Designing a minibinder against a Pedobacter RNA polymerase alpha C-terminal domain protein

The surface covered by the binder lay toward the C-terminal end of the target, a Pedobacter protein containing an RNA polymerase alpha subunit C-terminal domain. It was a largely helical patch of hydrophobic and polar side chains, bordered by acidic residues and the chain's tail. The binder was a helical protein of 82 residues.

Target sequence: MKKDFPEELMHLPLETLKLSPKLKAVAEMHGFFSLADIARLDTQELEKRMGFSLHLIYEYVNFMEENGLGKYVDPA

Starting binder sequence: SERERENLRKRAAFYKNLQDRLDASSSPEERARLEAAKDALEALGKAVDPDIALTPEQVIAYFDRRGLLDEASRAFIRRVFA

The predicted pose of the binder on its target:
């Protein structure tokens, strides 16, 4: 069962977001539809198991912070 | 954890600072230095686990030893990694 994130932005298709083509492509390779899919994994899992390079991790973190969603990055 | 998140946020913020400056620069020498700085920051992030807090002095020394420190980066590091 997916975690519920109340913010609508978390559920929008990644393709509609202002993210780099590389980040969208890597996310698509893993079947990630939205930020909610990405946020279910911590950043170490994204890097070590899902092939997100650190510069993509930094882009993701910056996007989340810029939109007030930083609390969902590596929560607990 | 909250500590890991805060440390990661600082590194990501510096990365964005470097990228924004690279995007705005028309100087080939500055662009090369900023590209190398982005690579060095990524290497630092791989070497130092995010649950380890980096001080401004550590980050400054890291970039200075590699010839990649400029005044804008020094100021940014002091503000963000404080």
């Amino acid at each position: 069962m997916k975690k519920d994130f109340p913010e609508e932005l978390m559920h929008l298709p990644l393709e509609t977001l202002k993210l780099s083509p590389k980040l969208k492509a890597v996310a698509e390779m893993h079947g990630f539809f939205s930020l909610a899919d990405i946020a279910r994994l911590d950043t170490q899992e994204l890097e070590k198991r899902m092939g997100f390079s650190l510069h993509l991790i930094y882009e993701y973190v910056n996007f989340m912070e810029e939109n007030g969603l930083g609390k969902y990055v590596d929560p607990a | 954890s909250e500590r890991e998140r805060e440390n990661l946020r600082k590194r990501a913020a510096f990365y964005k600072n470097l990228q924004d400056r690279l995007d705005a620069s028309s100087s080939p020498e500055e662009r090369a230095r900023l590209e190398a700085a982005k690579d060095a920051l990524e290497a630092l992030g791989k070497a130092v686990d995010p649950d380890i807090a980096l001080t401004p002095e550590q980050v400054i020394a890291y970039f200075d030893r590699r010839g990649l420190l400029d005044e804008a980066s020094r100021a940014f590091i002091r503000r963000v990694f404080a």

At the start, the binder's first helix lay across target Tyr58, Val61 and Asn62, its N-terminal end met the tail at target Lys71, Val73 and Asp74, and its second helix reached target Leu54. All structures and binding effects described here were computed, and none was tested by experiment. Each round made one or more swaps in the parent sequence, meaning the best design up to that point, and was judged against it.

Round 1. The binder received alanine in place of Glu2, leucine in place of Arg11 and serine in place of Ala53. Arg11, on the first helix, had rested against target Tyr58, while the other two sat in loops without lasting target contact. Predicted binding was reduced, and the swaps were dropped. The variant could not be placed reliably on the target. Position 11 was the natural suspect because it lay at the interface, but its effect was not separated from the others.

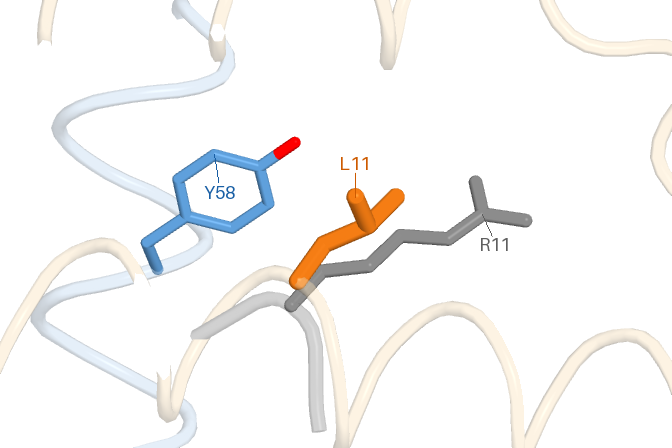
Leucine in place of binder Arg11 beside target Tyr58, with the old side chain in gray, the new one in orange and the target in blue. Only one of the repeated predictions is pictured each time, with dashes for its possible hydrogen bonds; the text counts only contacts that most of the models share.

Round 2. Arginine was tried in place of binder Leu8, a first-helix residue nestled among target Thr43, Ile57, Tyr58 and Val61. The swap was predicted to impair binding severely and was discarded. No dependable bound arrangement emerged. This mostly nonpolar hollow probably could not accommodate a long, charged side chain, which is costly to strip of water.

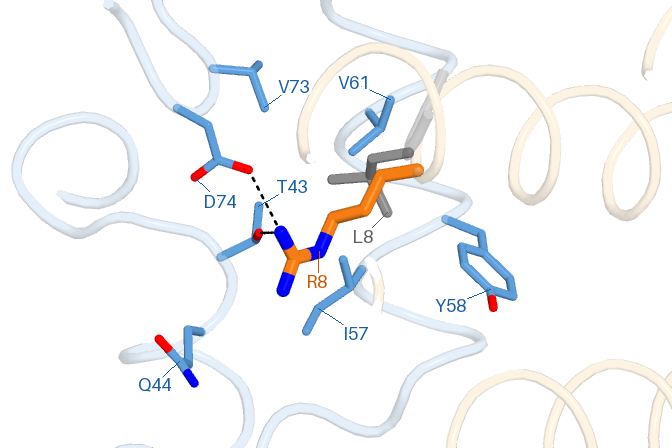
Arginine in place of binder Leu8, with target residues including Thr43, Ile57, Tyr58 and Val61.

Round 3. Threonine went in place of binder Leu8, proline in place of Arg9 and alanine in place of Gly45. Leu8 had occupied the hollow, Arg9 had lain against target Glu65, and Gly45, on the second helix, had only grazed target Leu54 and Tyr58. The modelled interface deteriorated sharply, so the parent sequence stayed. The variant's position on the target was uncertain. Threonine offers less nonpolar surface than leucine, and proline tends to disrupt helices, but no single swap could be blamed.

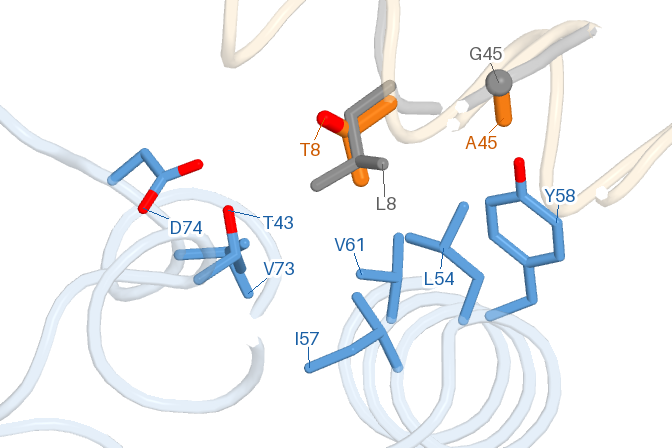
Threonine in place of binder Leu8 and alanine in place of Gly45, overlaid on the earlier design's pose near target Thr43, Leu54, Tyr58 and Val61.

Round 4. This variant had tyrosine in place of binder Lys16, which had touched target Asn62 and formed a salt bridge with target Glu66. It was predicted to bind much more weakly and was set aside. Modelling gave no trustworthy complex. A flexible, positive side chain likely suited this acidic edge of the site better than a rigid, neutral ring.

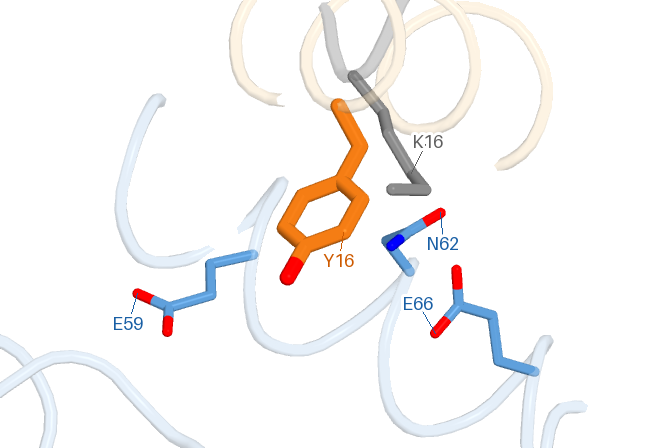
Tyrosine in place of binder Lys16, near target Glu59, Asn62 and Glu66.

Round 5. Arginine was put in place of binder Glu4, near the start of the first helix, where the glutamate had only brushed target Gln44. Predicted binding improved, and the variant became the parent sequence. Arg4 formed a hydrogen bond with target Thr43 and a salt bridge with target Asp74. Reversing the charge appeared to turn a residue with little to offer into a partner for the acidic tail.

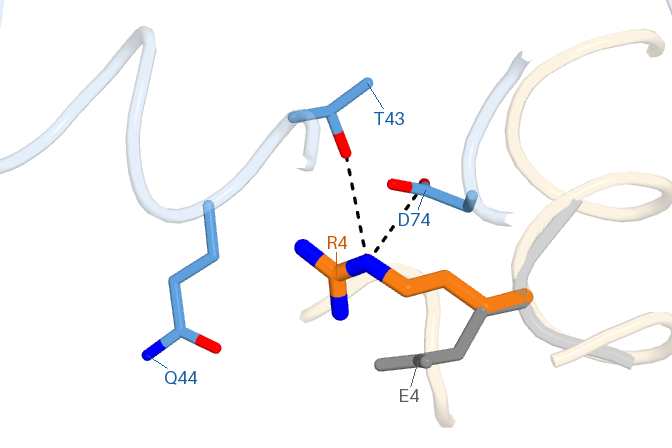
Arginine in place of binder Glu4, with target Thr43, Gln44 and Asp74.

Round 6. The swap was phenylalanine in place of binder Tyr15, whose ring had lain against target His55 and Tyr58. The design was predicted to bind more tightly, and Phe15 was carried forward. The new ring kept the same partners, and binder Lys38 came into contact with target His55. The ring was evidently enough for these contacts, and removing the hydroxyl may have eased its burial or let the second helix settle closer.

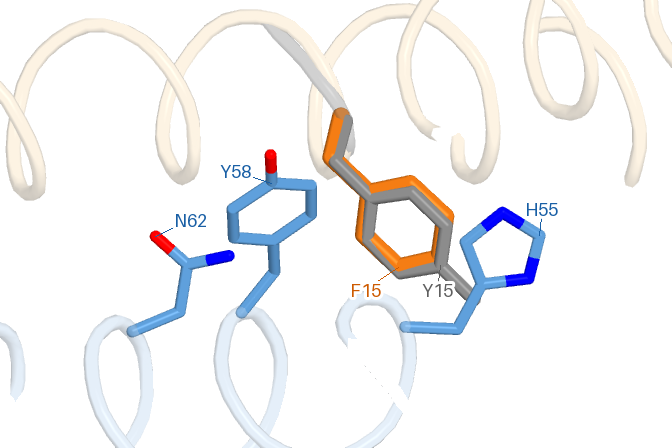
Phenylalanine in place of binder Tyr15, beside target His55, Tyr58 and Asn62.

Round 7. Valine was introduced in place of binder Ala12. The alanine had sat against target Tyr58 and Val61, with its backbone hydrogen-bonded to target Asn62. The modelled interface deteriorated, and alanine was retained. Val12 touched the same residues but lacked the hydrogen bond. Binder Arg11 also lost target Tyr58 and binder Lys38 lost target His55, although binder Lys46 gained target Leu54. The branched side chain was probably too bulky for so close an approach and shifted the helix.

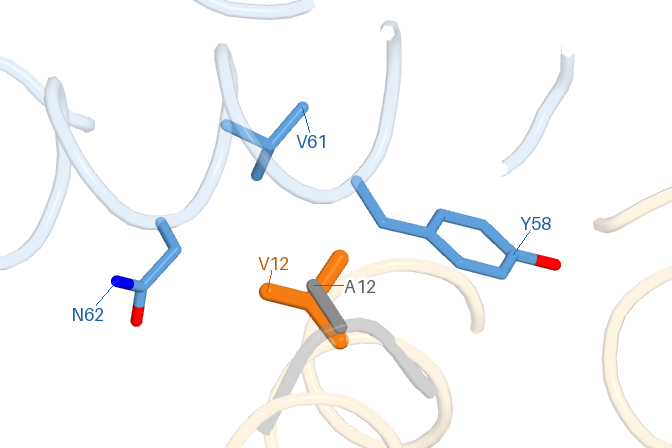
Valine in place of binder Ala12, facing target Tyr58, Val61 and Asn62.

Round 8. The binder took phenylalanine in place of Glu2, threonine in place of Ala12 and serine in place of Phe15. Glu2 had been in marginal contact with target Asp74, Ala12 had met target Tyr58, Val61 and Asn62, and Phe15 had covered target His55 and Tyr58. Predicted binding fell steeply, and none of the swaps was kept. No convincing binding mode was found. Threonine is branched like the valine of round 7, and serine removed an aromatic contact, so either could have contributed, as could the change at position 2.

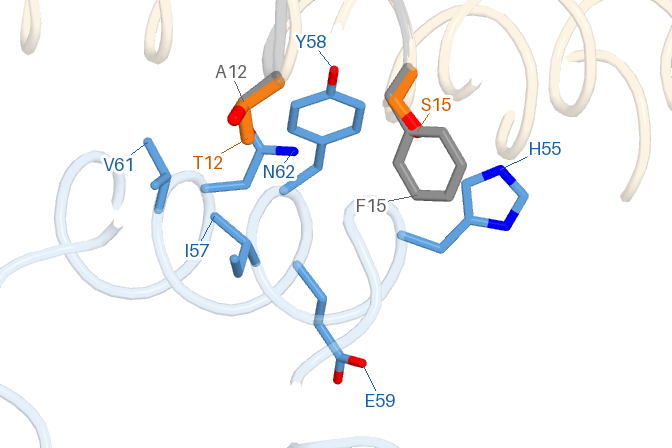
Threonine in place of binder Ala12 and serine in place of Phe15, overlaid on the earlier design's pose near target His55, Tyr58, Val61 and Asn62.

Round 9. Methionine was tested in place of binder Lys38, a second-helix residue that had leaned on target His55 and hydrogen-bonded to it through its backbone. Predicted binding was essentially unchanged, and the parent sequence stood. Met38 made no persistent target contact, binder Leu41 lost target Tyr58, and binder Lys46 gained target Leu54. The lysine's contacts thus seemed dispensable, or were offset by the rearrangement.

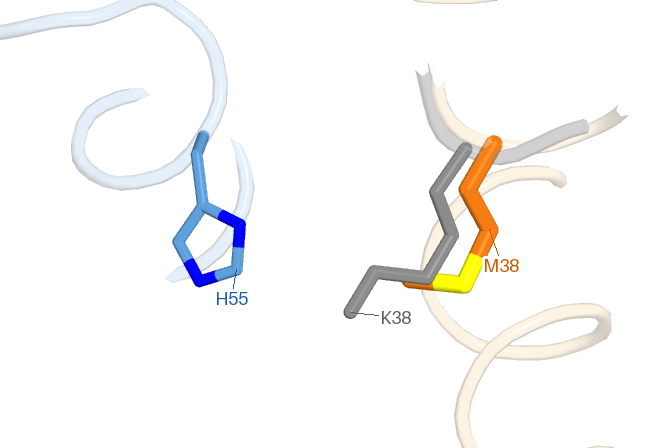
Methionine in place of binder Lys38, near target His55.

Round 10. Tyrosine was placed on the second helix in place of binder Glu42, which had rested against target Leu54 and His55. The swap was predicted to impair binding and was not adopted. Tyr42 kept both partners, and binder Lys46 gained contact with target Leu54 and a salt bridge to target Glu47. However, binder Lys38 parted from target His55, and binder Leu41 from target Tyr58. The ring may have tilted the helix, trading central contacts for less useful ones at the rim.

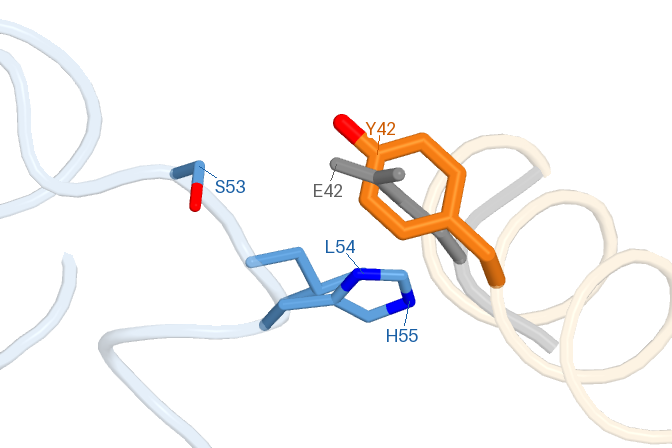
Tyrosine in place of binder Glu42, with target Ser53, Leu54 and His55.

Round 11. Phenylalanine was used in place of binder Leu41, which had reached from the second helix to target Tyr58. The variant was predicted to bind more weakly, so leucine stayed. Phe41 still touched Tyr58, and binder Glu42 added a hydrogen bond to target His55. These contacts did not explain the decline.

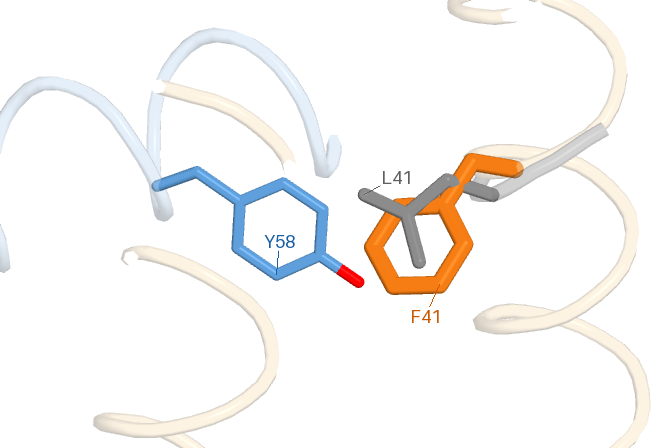
Phenylalanine in place of binder Leu41, beside target Tyr58.

Round 12. The binder was given histidine in place of Asn17, methionine in place of Lys38 and glutamate in place of Gln58. Only Lys38 had engaged the target, at His55, while Asn17 on the first helix and Gln58 on the third had no regular contact. The modelled interface improved, and all three swaps entered the parent sequence. Met38 kept the backbone hydrogen bond to target His55, and His17 and Glu58 remained off the interface. Methionine alone had made no clear difference in round 9, so the gain presumably involved the other swaps or the combination, in a way the contacts did not reveal.

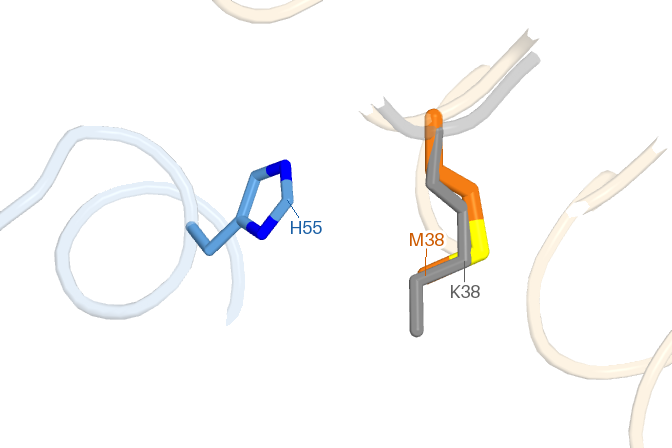
Methionine in place of binder Lys38, shown with target His55.

Round 13. Histidine was tried in place of binder Phe76, on the fourth helix and out of regular contact with the target. Predicted binding stayed about level, and the swap was not carried forward. His76 was likewise away from the interface, which probably accounted for the lack of effect.

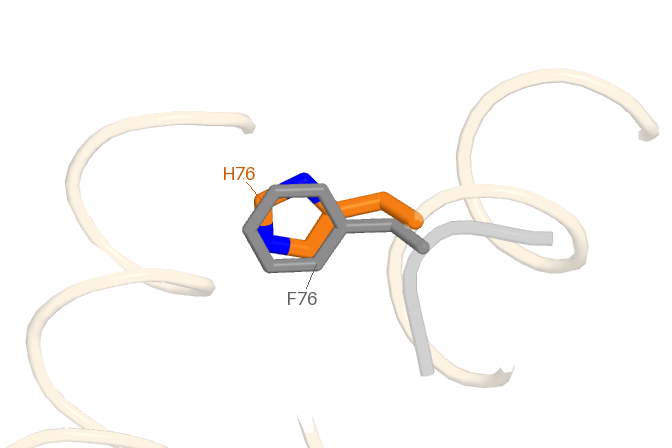
Histidine in place of binder Phe76, with no target residue near enough to be drawn.

Round 14. This variant had tyrosine in place of binder Leu41, the second helix's contact with target Tyr58. There was no appreciable change in predicted binding, and the parent sequence was kept. Tyr41 maintained that contact and binder Met38 settled against target His55, but binder Leu8 lost target Tyr58. Neither ring tried at position 41 offered an advantage over leucine. They were tested in different parent sequences, so tyrosine's milder result could not be credited to its hydroxyl.

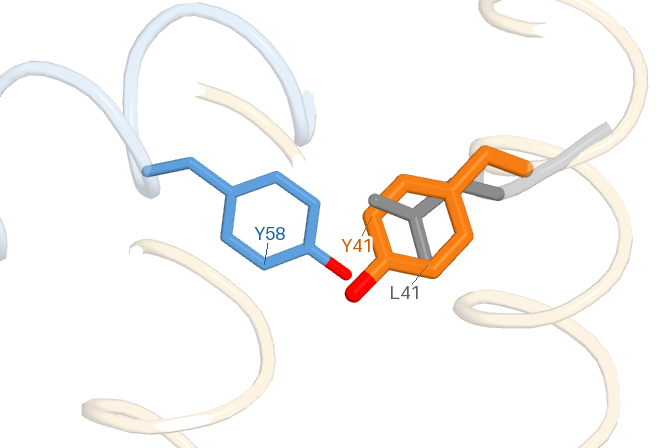
Tyrosine in place of binder Leu41, beside target Tyr58.

Round 15. Tyrosine was introduced in place of binder Leu8, which in this parent sequence lay against target Thr43 and Tyr58. Predicted binding was greatly reduced, and the swap was rejected. Tyr8 kept those neighbours and also reached target Leu54 and Ile57, so touching more of the target did not mean fitting it better. Together with round 2, this suggested a hollow suited to leucine's size and nonpolar character and intolerant of longer, polar-tipped side chains.

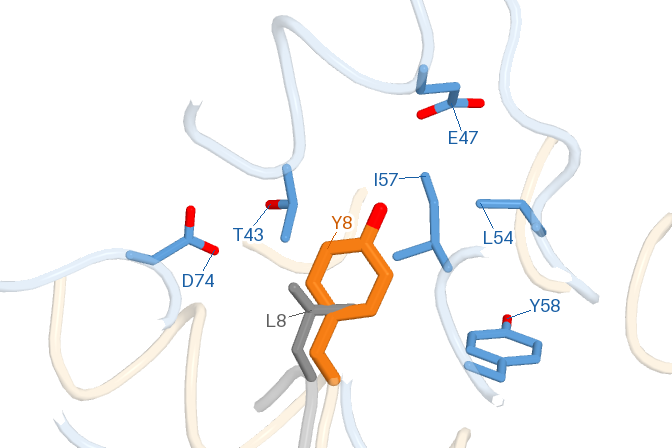
Tyrosine in place of binder Leu8, with target residues including Thr43, Leu54, Ile57 and Tyr58.

Round 16. Glutamate went in place of binder Arg65, a third-helix residue with no sustained target contact. The swap was predicted to improve binding, and Glu65 joined the parent sequence. It made no sustained contact either, so the interface offered no explanation. An indirect effect on the binder's own fold was possible but was not demonstrated.

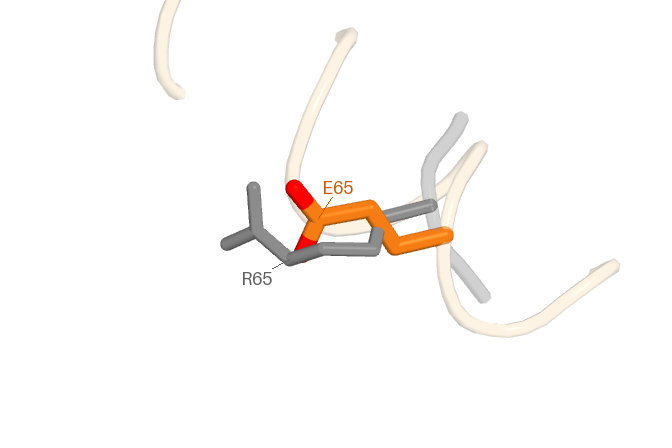
Glutamate in place of binder Arg65, with no target residue close enough to be shown.

Round 17. The binder received valine in place of Leu8, threonine in place of Ala13 and tryptophan in place of Lys46. Leu8 had contacted target Thr43, Tyr58 and Val61, whereas Ala13 had only skimmed target Asn62, and Lys46 target Glu47 and Leu54. The modelled interface deteriorated markedly, and the swaps were dropped. Val8 reached only Val61, while Thr13 and Trp46 stayed peripheral. Binder Arg5 no longer rested on target Lys71, nor binder Leu41 on target Tyr58. Binder Arg4 gained target Gln44, and binder Glu42 formed hydrogen bonds to target His55 and the backbone of Leu54. An underfilled hollow at position 8 was a plausible cause, though valine was not tested alone.

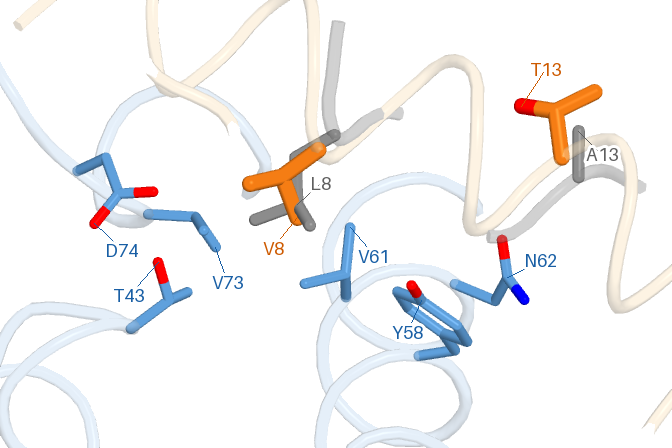
Valine in place of binder Leu8 and threonine in place of Ala13, with target residues including Thr43, Tyr58, Val61 and Asn62.

Round 18. Glycine was put in place of binder Ala12, whose methyl group had sat against target Tyr58 and Val61 and whose backbone had bonded to target Asn62. The variant was predicted to bind far more weakly, and Ala12 remained. Gly12 preserved the hydrogen bond but lost the nonpolar contacts. Glycine probably left a gap and made the helix less stable. Taken with the valine result, this pointed to a space just right for a methyl group.

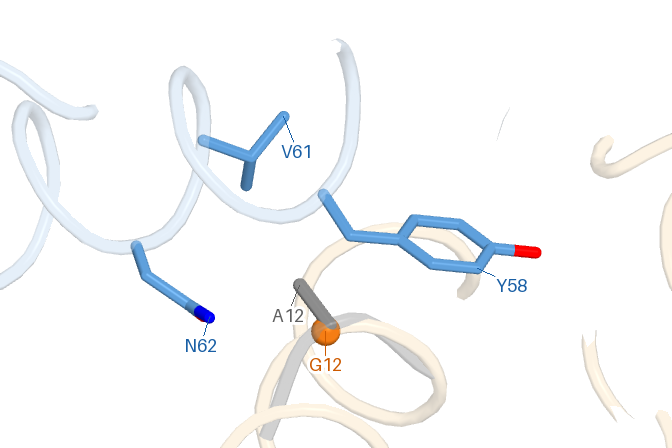
Glycine in place of binder Ala12, facing target Tyr58, Val61 and Asn62.

Round 19. Isoleucine was tested in place of binder Arg11, which had lain along target Tyr58. Predicted binding dropped substantially, and the parent sequence was retained. Ile11 still touched Tyr58, but binder Leu41 lost that residue and binder Met38 lost its hydrogen bond to target His55. New contacts appeared from binder Ala13, Glu42 and Lys46 to target Asn62, His55 and Leu54, respectively. Arginine's long chain and flat, charged tip may suit the tyrosine ring better than a short hydrophobic group, which would also fit the result with leucine in round 1.

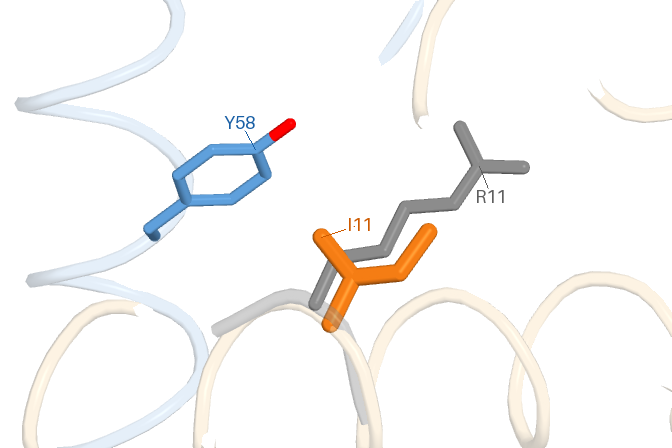
Isoleucine in place of binder Arg11, beside target Tyr58.

The best design overall was the one from round 16. It differed from the start by carrying Arg4, Phe15, His17, Met38, Glu58 and Glu65. It was predicted to bind far more tightly than the starting binder, and its interface was modelled with confidence.

Final binder sequence: SERRRENLRKRAAFFKHLQDRLDASSSPEERARLEAAMDALEALGKAVDPDIALTPEEVIAYFDERGLLDEASRAFIRRVFA

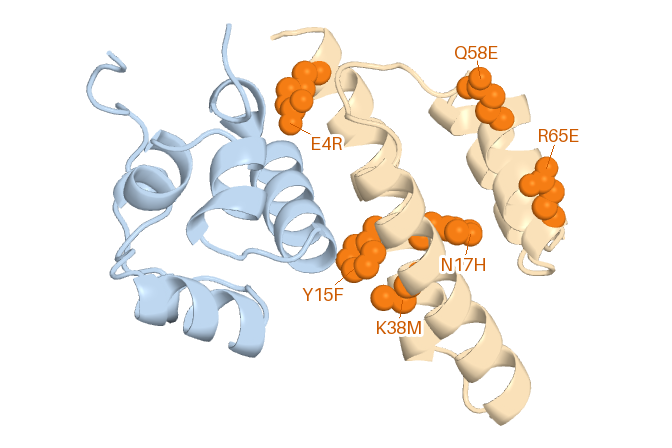
The whole final complex, with the target in pale blue, the binder in pale orange and the side chains that differ from the start as orange spheres.

The predictions favored a binder whose first helix fitted closely around target Tyr58 and Val61. That meant leucine at binder position 8 for the hollow beside target Thr43, alanine at 12 for the tight approach near target Asn62, arginine at 11 along Tyr58, and phenylalanine at 15 over target His55 and Tyr58. On the second helix, Leu41 and Glu42 completed the cover of target Leu54, His55 and Tyr58, while position 38 accepted lysine or methionine.

At the edges, the predictions favored positive side chains: arginine at binder position 4 to pair with target Asp74, and lysine at 16 beside target Asn62, although its initial salt bridge to Glu66 was absent from the final model. Binder Ser1 and Arg5 held the backbone of the target's tail and Arg9 lay against target Glu65, but none of these was varied alone. The gains in rounds 12 and 16 had no evident source in the contacts and offered no general rule. The changes to avoid, according to the predictions, were a charged or aromatic residue at binder position 8, glycine or a branched residue at 12, a branched hydrophobic residue at 11, tyrosine at 16 or 42, and phenylalanine at 41.